# Antibody variants against a Burkholderiaceae NIPSNAP domain-containing protein

The target is a NIPSNAP domain-containing protein from Burkholderiaceae: MIIELRTYKLKVGALEQYVRLYREHGYALQSRALGEPLGWYTVDGGILSTVISLWRYDSHEDRAQKRANLAANQDWQAYLREVSPLFEAMNNQFLVPIQLGAEART

The starting antibody Fv, numbered sequentially along each chain, is: VH: QVQLVQSGAEVKKPGASVKVSCKASGYDITKHSMNWMRQAPGQGLEWMGWIFRFMEEITYADKFQGRVTFTLDTSISTAYMELSRLRSDDTAVYYCARDSFIKGGRGYVIEIWGQGTLVTVSS VL: DVVMTQSPLSLPVTLGQPASISCRSSQSLVRSNGYNALHWYLQKPGQSPQLLIYLASNRASGVPDRFSGSGSGTDFTLKISRVEAEDVGVYYCMQNLQFPFTFGQGTKLEIK

All structures and outcomes here come from computational predictions of the interface, not from measurement.

## Heavy-chain F54Y and D99P

By the model, this double mutant is far less likely to bind than the starting design, which remains the incumbent. Heavy-chain F54 in CDR-H2 rests against target L80, V83, S84 and F87, while heavy-chain D99 in CDR-H3 forms a salt bridge with target R81. The mutant cannot be placed reliably. A hydroxyl in a largely nonpolar patch, the lost charge or proline's rigidity could each be responsible.

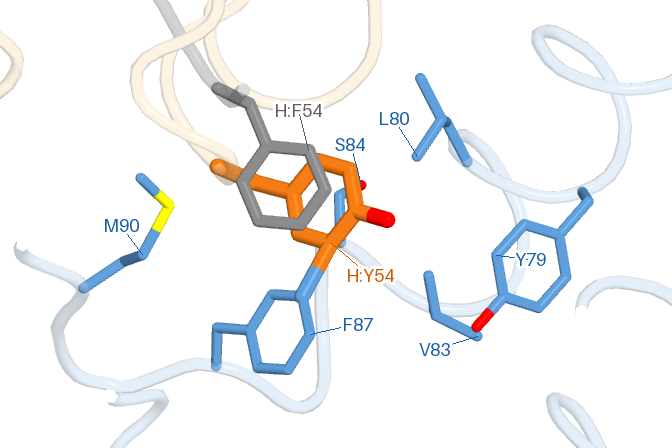
Heavy-chain F54Y, old side chain gray and new orange, with target residues including L80, V83, S84 and F87 in blue. Only one of the repeated predictions is pictured each time, with dashes for its possible hydrogen bonds; only those that persist from model to model count as bonds in the text.

## Heavy-chain F52M

Methionine at this CDR-H2 position sharply lowers the predicted likelihood of binding. Heavy-chain F52 lies against target L80 and R81, and no dependable pose emerges without it. A flexible side chain probably cannot reproduce the ring's broad, flat packing surface.

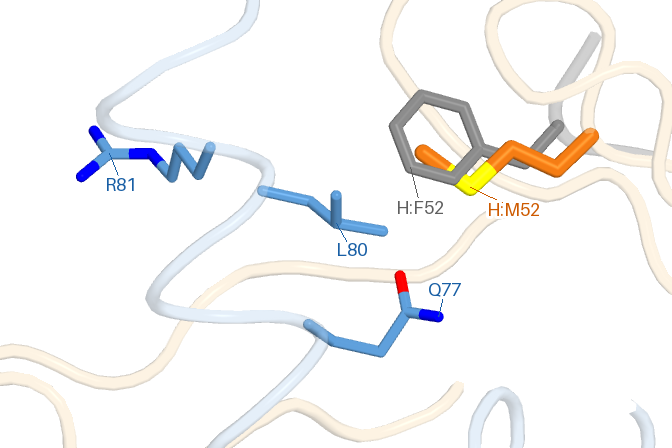
Heavy-chain F52M beside target Q77, L80 and R81.

## Heavy-chain G107S

The model rates this CDR-H3 mutant far less likely to bind than the incumbent. The glycine only grazes target A78, and the mutant's placement is uncertain, so the contacts do not explain the drop.

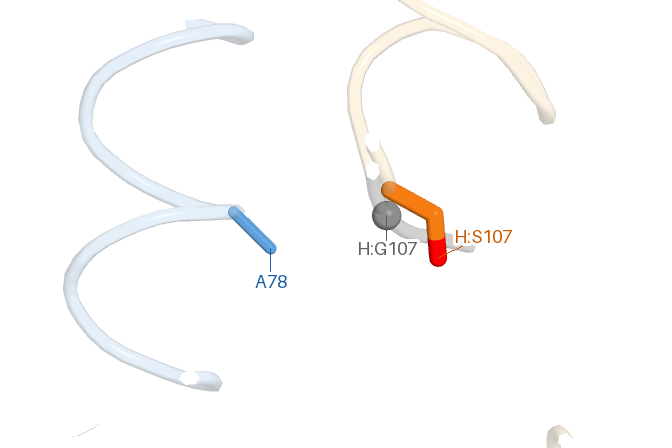
Heavy-chain G107S, laid onto the earlier design's pose, near target A78.

## Light-chain L97Q and F101S

Together these CDR-L3 replacements make binding more likely in the model, and both are carried forward. Light-chain residue 97 brushes target Q74 as either leucine or glutamine, whereas serine gives up the packing of light-chain F101 against Q74.

Elsewhere, the heavy-chain G104 backbone gains hydrogen bonds to target H25 and E82. Heavy-chain K31 trades its hydrogen bonds to the backbone of target S84 and F87 for packing against F87, and heavy-chain F54 leaves target L80. The benefit may be indirect, and this mutant alone cannot assign it to either replacement.

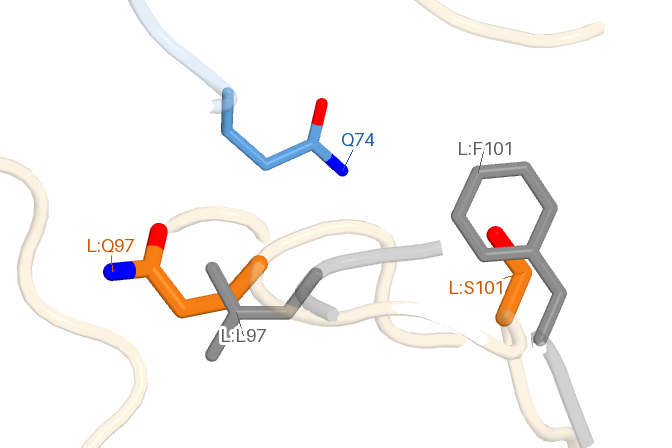
Light-chain L97Q and F101S with target Q74.

## Heavy-chain G105A and Y108F

This CDR-H3 pair leaves the computed likelihood of binding about the same and is not kept. Alanine loses the glycine's backbone hydrogen bond to target E82. Phenylalanine loses the tyrosine's hydrogen bond and packing with target Q74 but still covers Q77, A78 and R81.

Heavy-chain K31 also loses contacts with target S84 and F87, while heavy-chain F54 gains target L80 and V83, and heavy-chain M55 reaches target Y8. The added packing may offset the losses.

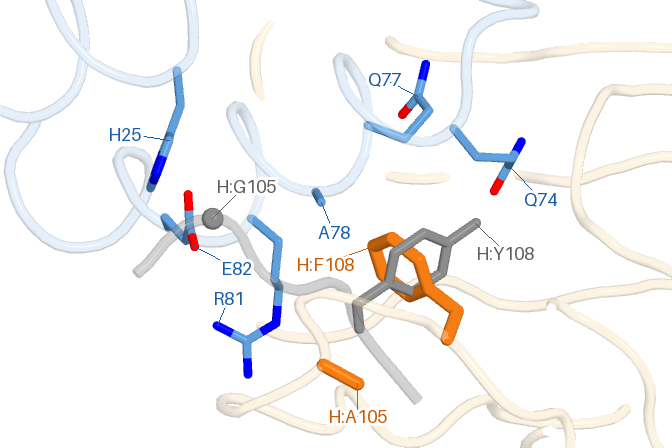
Heavy-chain G105A and Y108F among target Q74, Q77, A78, R81 and E82.

## Light-chain Q97L

With leucine restored, the design is less likely to bind, by the model, so glutamine stays. The comparison isolates a benefit of glutamine in this incumbent, although the contacts do not show why: both side chains merely skim target Q74.

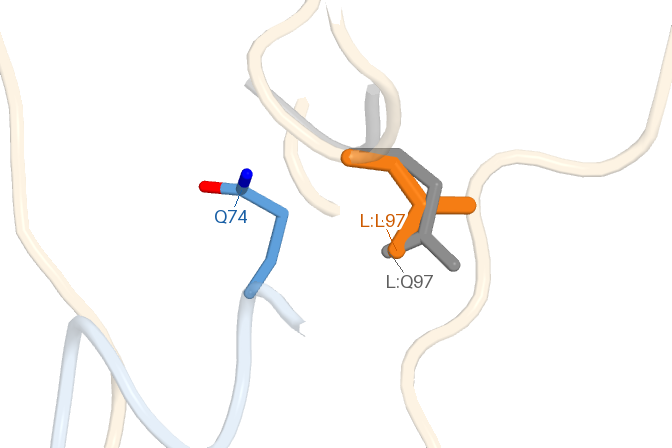
Light-chain Q97L next to target Q74.

## Heavy-chain F101Y and light-chain R31Y

Predicted binding becomes much less likely with these two tyrosines. In the incumbent, heavy-chain F101 in CDR-H3 lies against target R81 and E82, and light-chain R31 in CDR-L1 makes a salt bridge and packing contact with target D75. The mutant yields no trustworthy pose. Losing the charge pair is a plausible cause, but the added heavy-chain hydroxyl may also contribute.

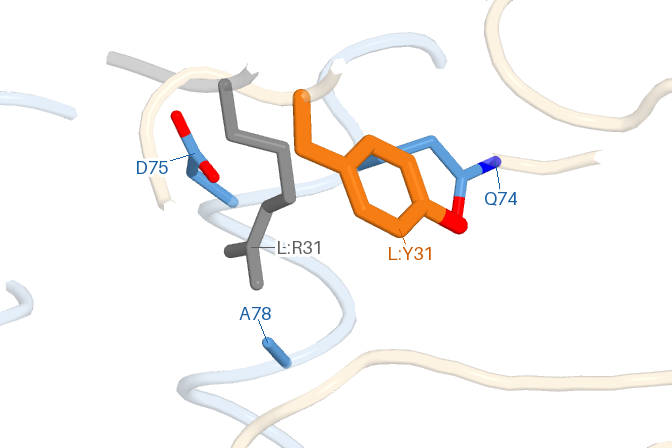
Light-chain R31Y near target Q74, D75 and A78.

## Heavy-chain G107S with light-chain Q97 and S101

On this background, the model finds the serine mutant more likely to bind, and it becomes the incumbent. Its own contact with target A78 stays marginal, but the surrounding contacts change. Backbone hydrogen bonds from heavy-chain G104 to target H25 and E82, and from heavy-chain G105 to E82, disappear. Heavy-chain R106 now hydrogen-bonds to target H25, and heavy-chain F101 and F54 gain packing against target A78 and V83, respectively.

Serine allows fewer backbone conformations than glycine and may favor another loop arrangement. Since the same replacement is strongly unfavorable in the starting design, its effect appears to depend on CDR-L3.

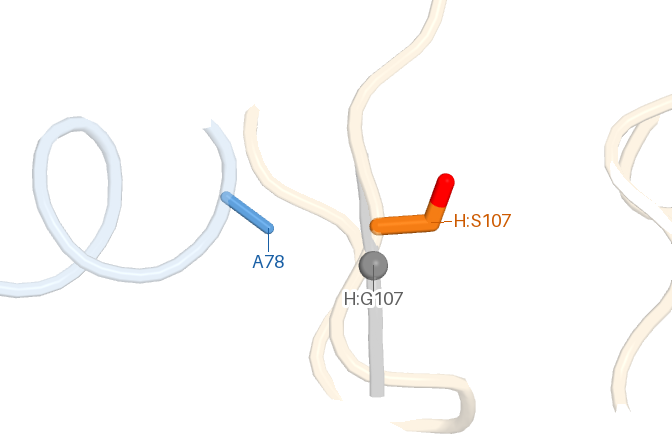
Heavy-chain G107S beside target A78.

## Light-chain S32R

An arginine at this CDR-L1 position makes the design far less likely to bind, according to the model. The serine hydrogen-bonds to target D75, while the mutant has no reliable placement. Although arginine complements the aspartate's charge, it may be too bulky here or repel the neighboring light-chain R31.

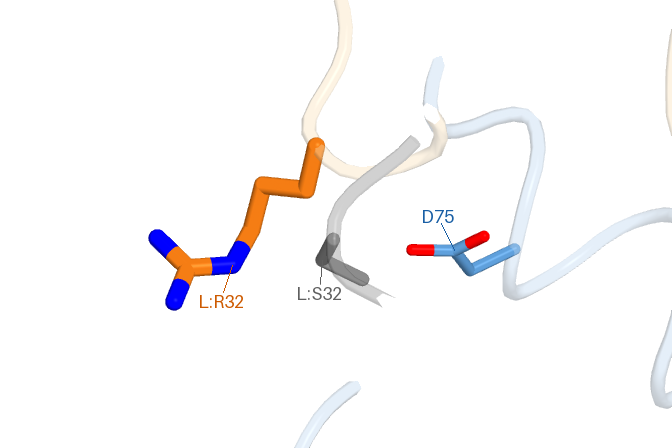
Light-chain S32R with target D75.

## Heavy-chain S33G and M55S

The modelled likelihood of binding rises with this pair, and both replacements are retained. In CDR-H1, glycine gives up the serine's hydrogen bond to target R81. In CDR-H2, the methionine's packing against target L80 dwindles to a light touch of serine on L80 and M90. Heavy-chain K31, however, regains a hydrogen bond to the backbone of target S84. Smaller residues may let the loops settle more favorably, though their separate contributions are unknown.

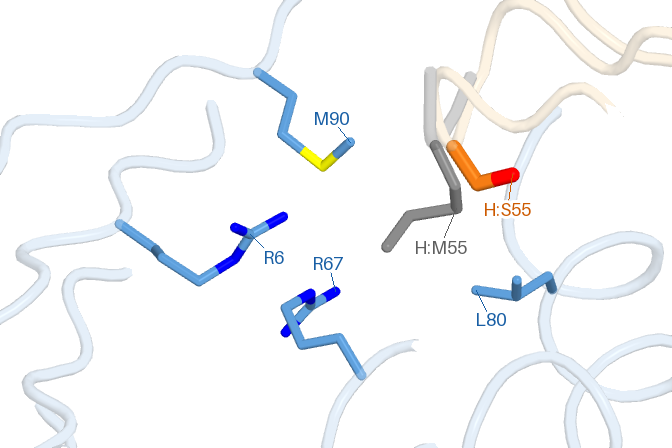
Heavy-chain M55S among target R6, R67, L80 and M90.

## Light-chain Q97L with heavy-chain G33, S55 and S107

Here the leucine mutant is predicted to be about as likely to bind as the incumbent, which keeps glutamine. Contact with target Q74 is again faint for both residues, and glutamine's earlier advantage seems to depend on the surrounding sequence.

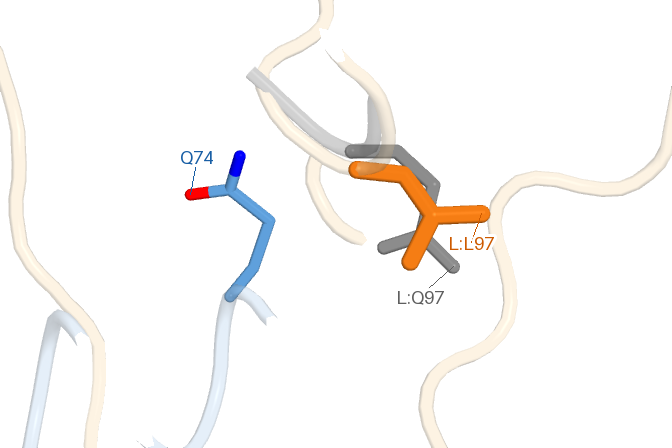
Light-chain Q97L alongside target Q74.

## Light-chain R31N and Q97Y

The model judges this mutant less likely to bind, and the incumbent stands. Asparagine reduces the salt bridge with target D75 to a glancing contact, while tyrosine gains packing against target Q74. The new packing probably fails to repay the lost charge pair, although neither replacement is tested alone.

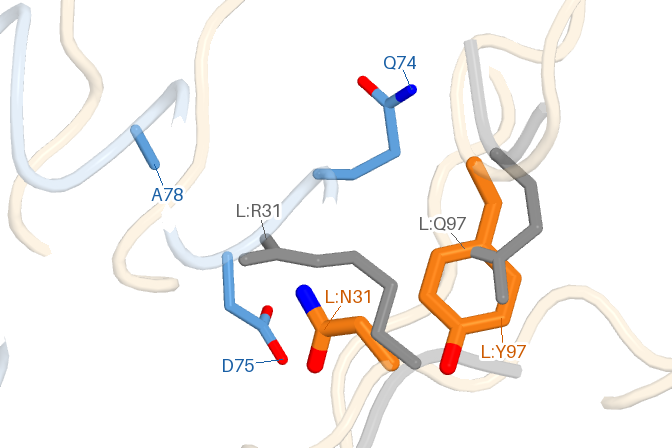
Light-chain R31N and Q97Y near target Q74, D75 and A78.

## Light-chain S101F

Returning phenylalanine to CDR-L3 makes binding more likely by the model, and this mutant takes over as incumbent. Serine has no persistent target contact, whereas the ring rests against target Q74, presumably filling space at the interface. Its earlier removal within a favorable pair therefore does not mean that the position prefers serine.

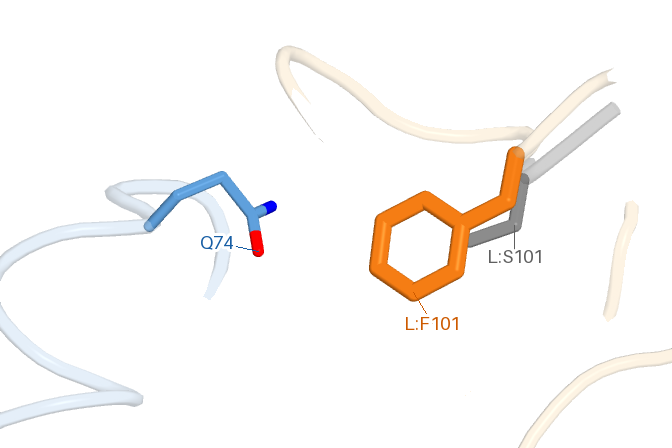
Light-chain S101F beside target Q74.

## Heavy-chain S55A

Alanine leaves the predicted chance of binding essentially unchanged, so serine remains. The serine grazes target L80 and M90, and alanine only L80, suggesting that the hydroxyl contributes little.

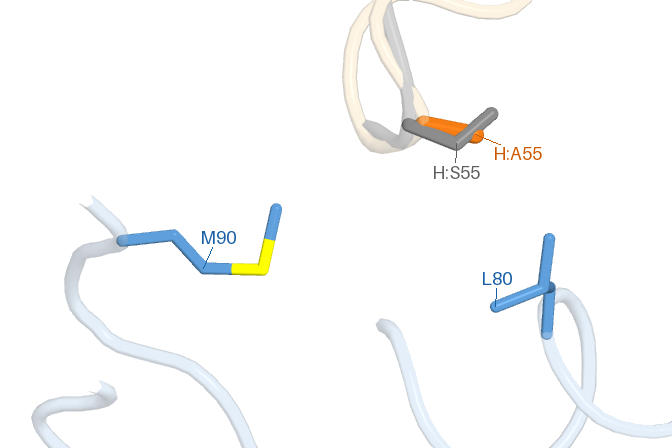
Heavy-chain S55A with target L80 and M90.

## Heavy-chain S33G, M55S and G107S with light-chain L97Q

The best design overall carries these four replacements. It has a confidently predicted interface and is, by the model, far more likely to bind than the start.

Its sequence is: VH: QVQLVQSGAEVKKPGASVKVSCKASGYDITKHGMNWMRQAPGQGLEWMGWIFRFSEEITYADKFQGRVTFTLDTSISTAYMELSRLRSDDTAVYYCARDSFIKGGRSYVIEIWGQGTLVTVSS VL: DVVMTQSPLSLPVTLGQPASISCRSSQSLVRSNGYNALHWYLQKPGQSPQLLIYLASNRASGVPDRFSGSGSGTDFTLKISRVEAEDVGVYYCMQNQQFPFTFGQGTKLEIK

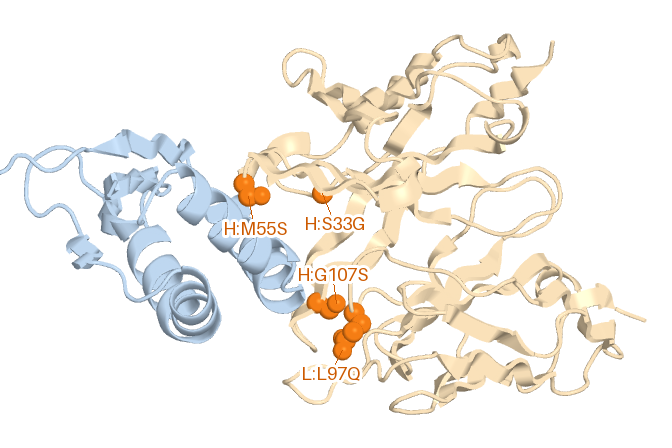
The final complex, with the target pale blue, the binder pale orange and side chains that differ from the start as orange spheres.

The predictions favor a binder that covers the target's helical surface from A72 to S84 with aromatic rings. Heavy-chain W50, F52, F101 and Y108 together cover target Q74, Q77, A78, L80, R81 and E82, while heavy-chain F54 occupies the nonpolar patch of target L80, V83, F87 and M90. Light-chain F99 and F101 meet target Q74. Single replacements support the rings at heavy-chain 52 and light-chain 101 most directly.

The favored design also matches the target's charges: heavy-chain D99 pairs with target R81, heavy-chain R106 with target E82, and light-chain R31 with target D75, aided by a small hydrogen-bond donor at light-chain 32. Heavy-chain K31 hydrogen-bonds to target S84 and F87, and heavy-chain E57 to target Q77.

Small residues suit heavy-chain 33 and 55 when introduced together, whereas the benefits of heavy-chain S107 and light-chain Q97 depend on context. The predictions disfavor methionine at heavy-chain 52, arginine at light-chain 32, and the paired replacements that remove a salt bridge to target D75 or R81.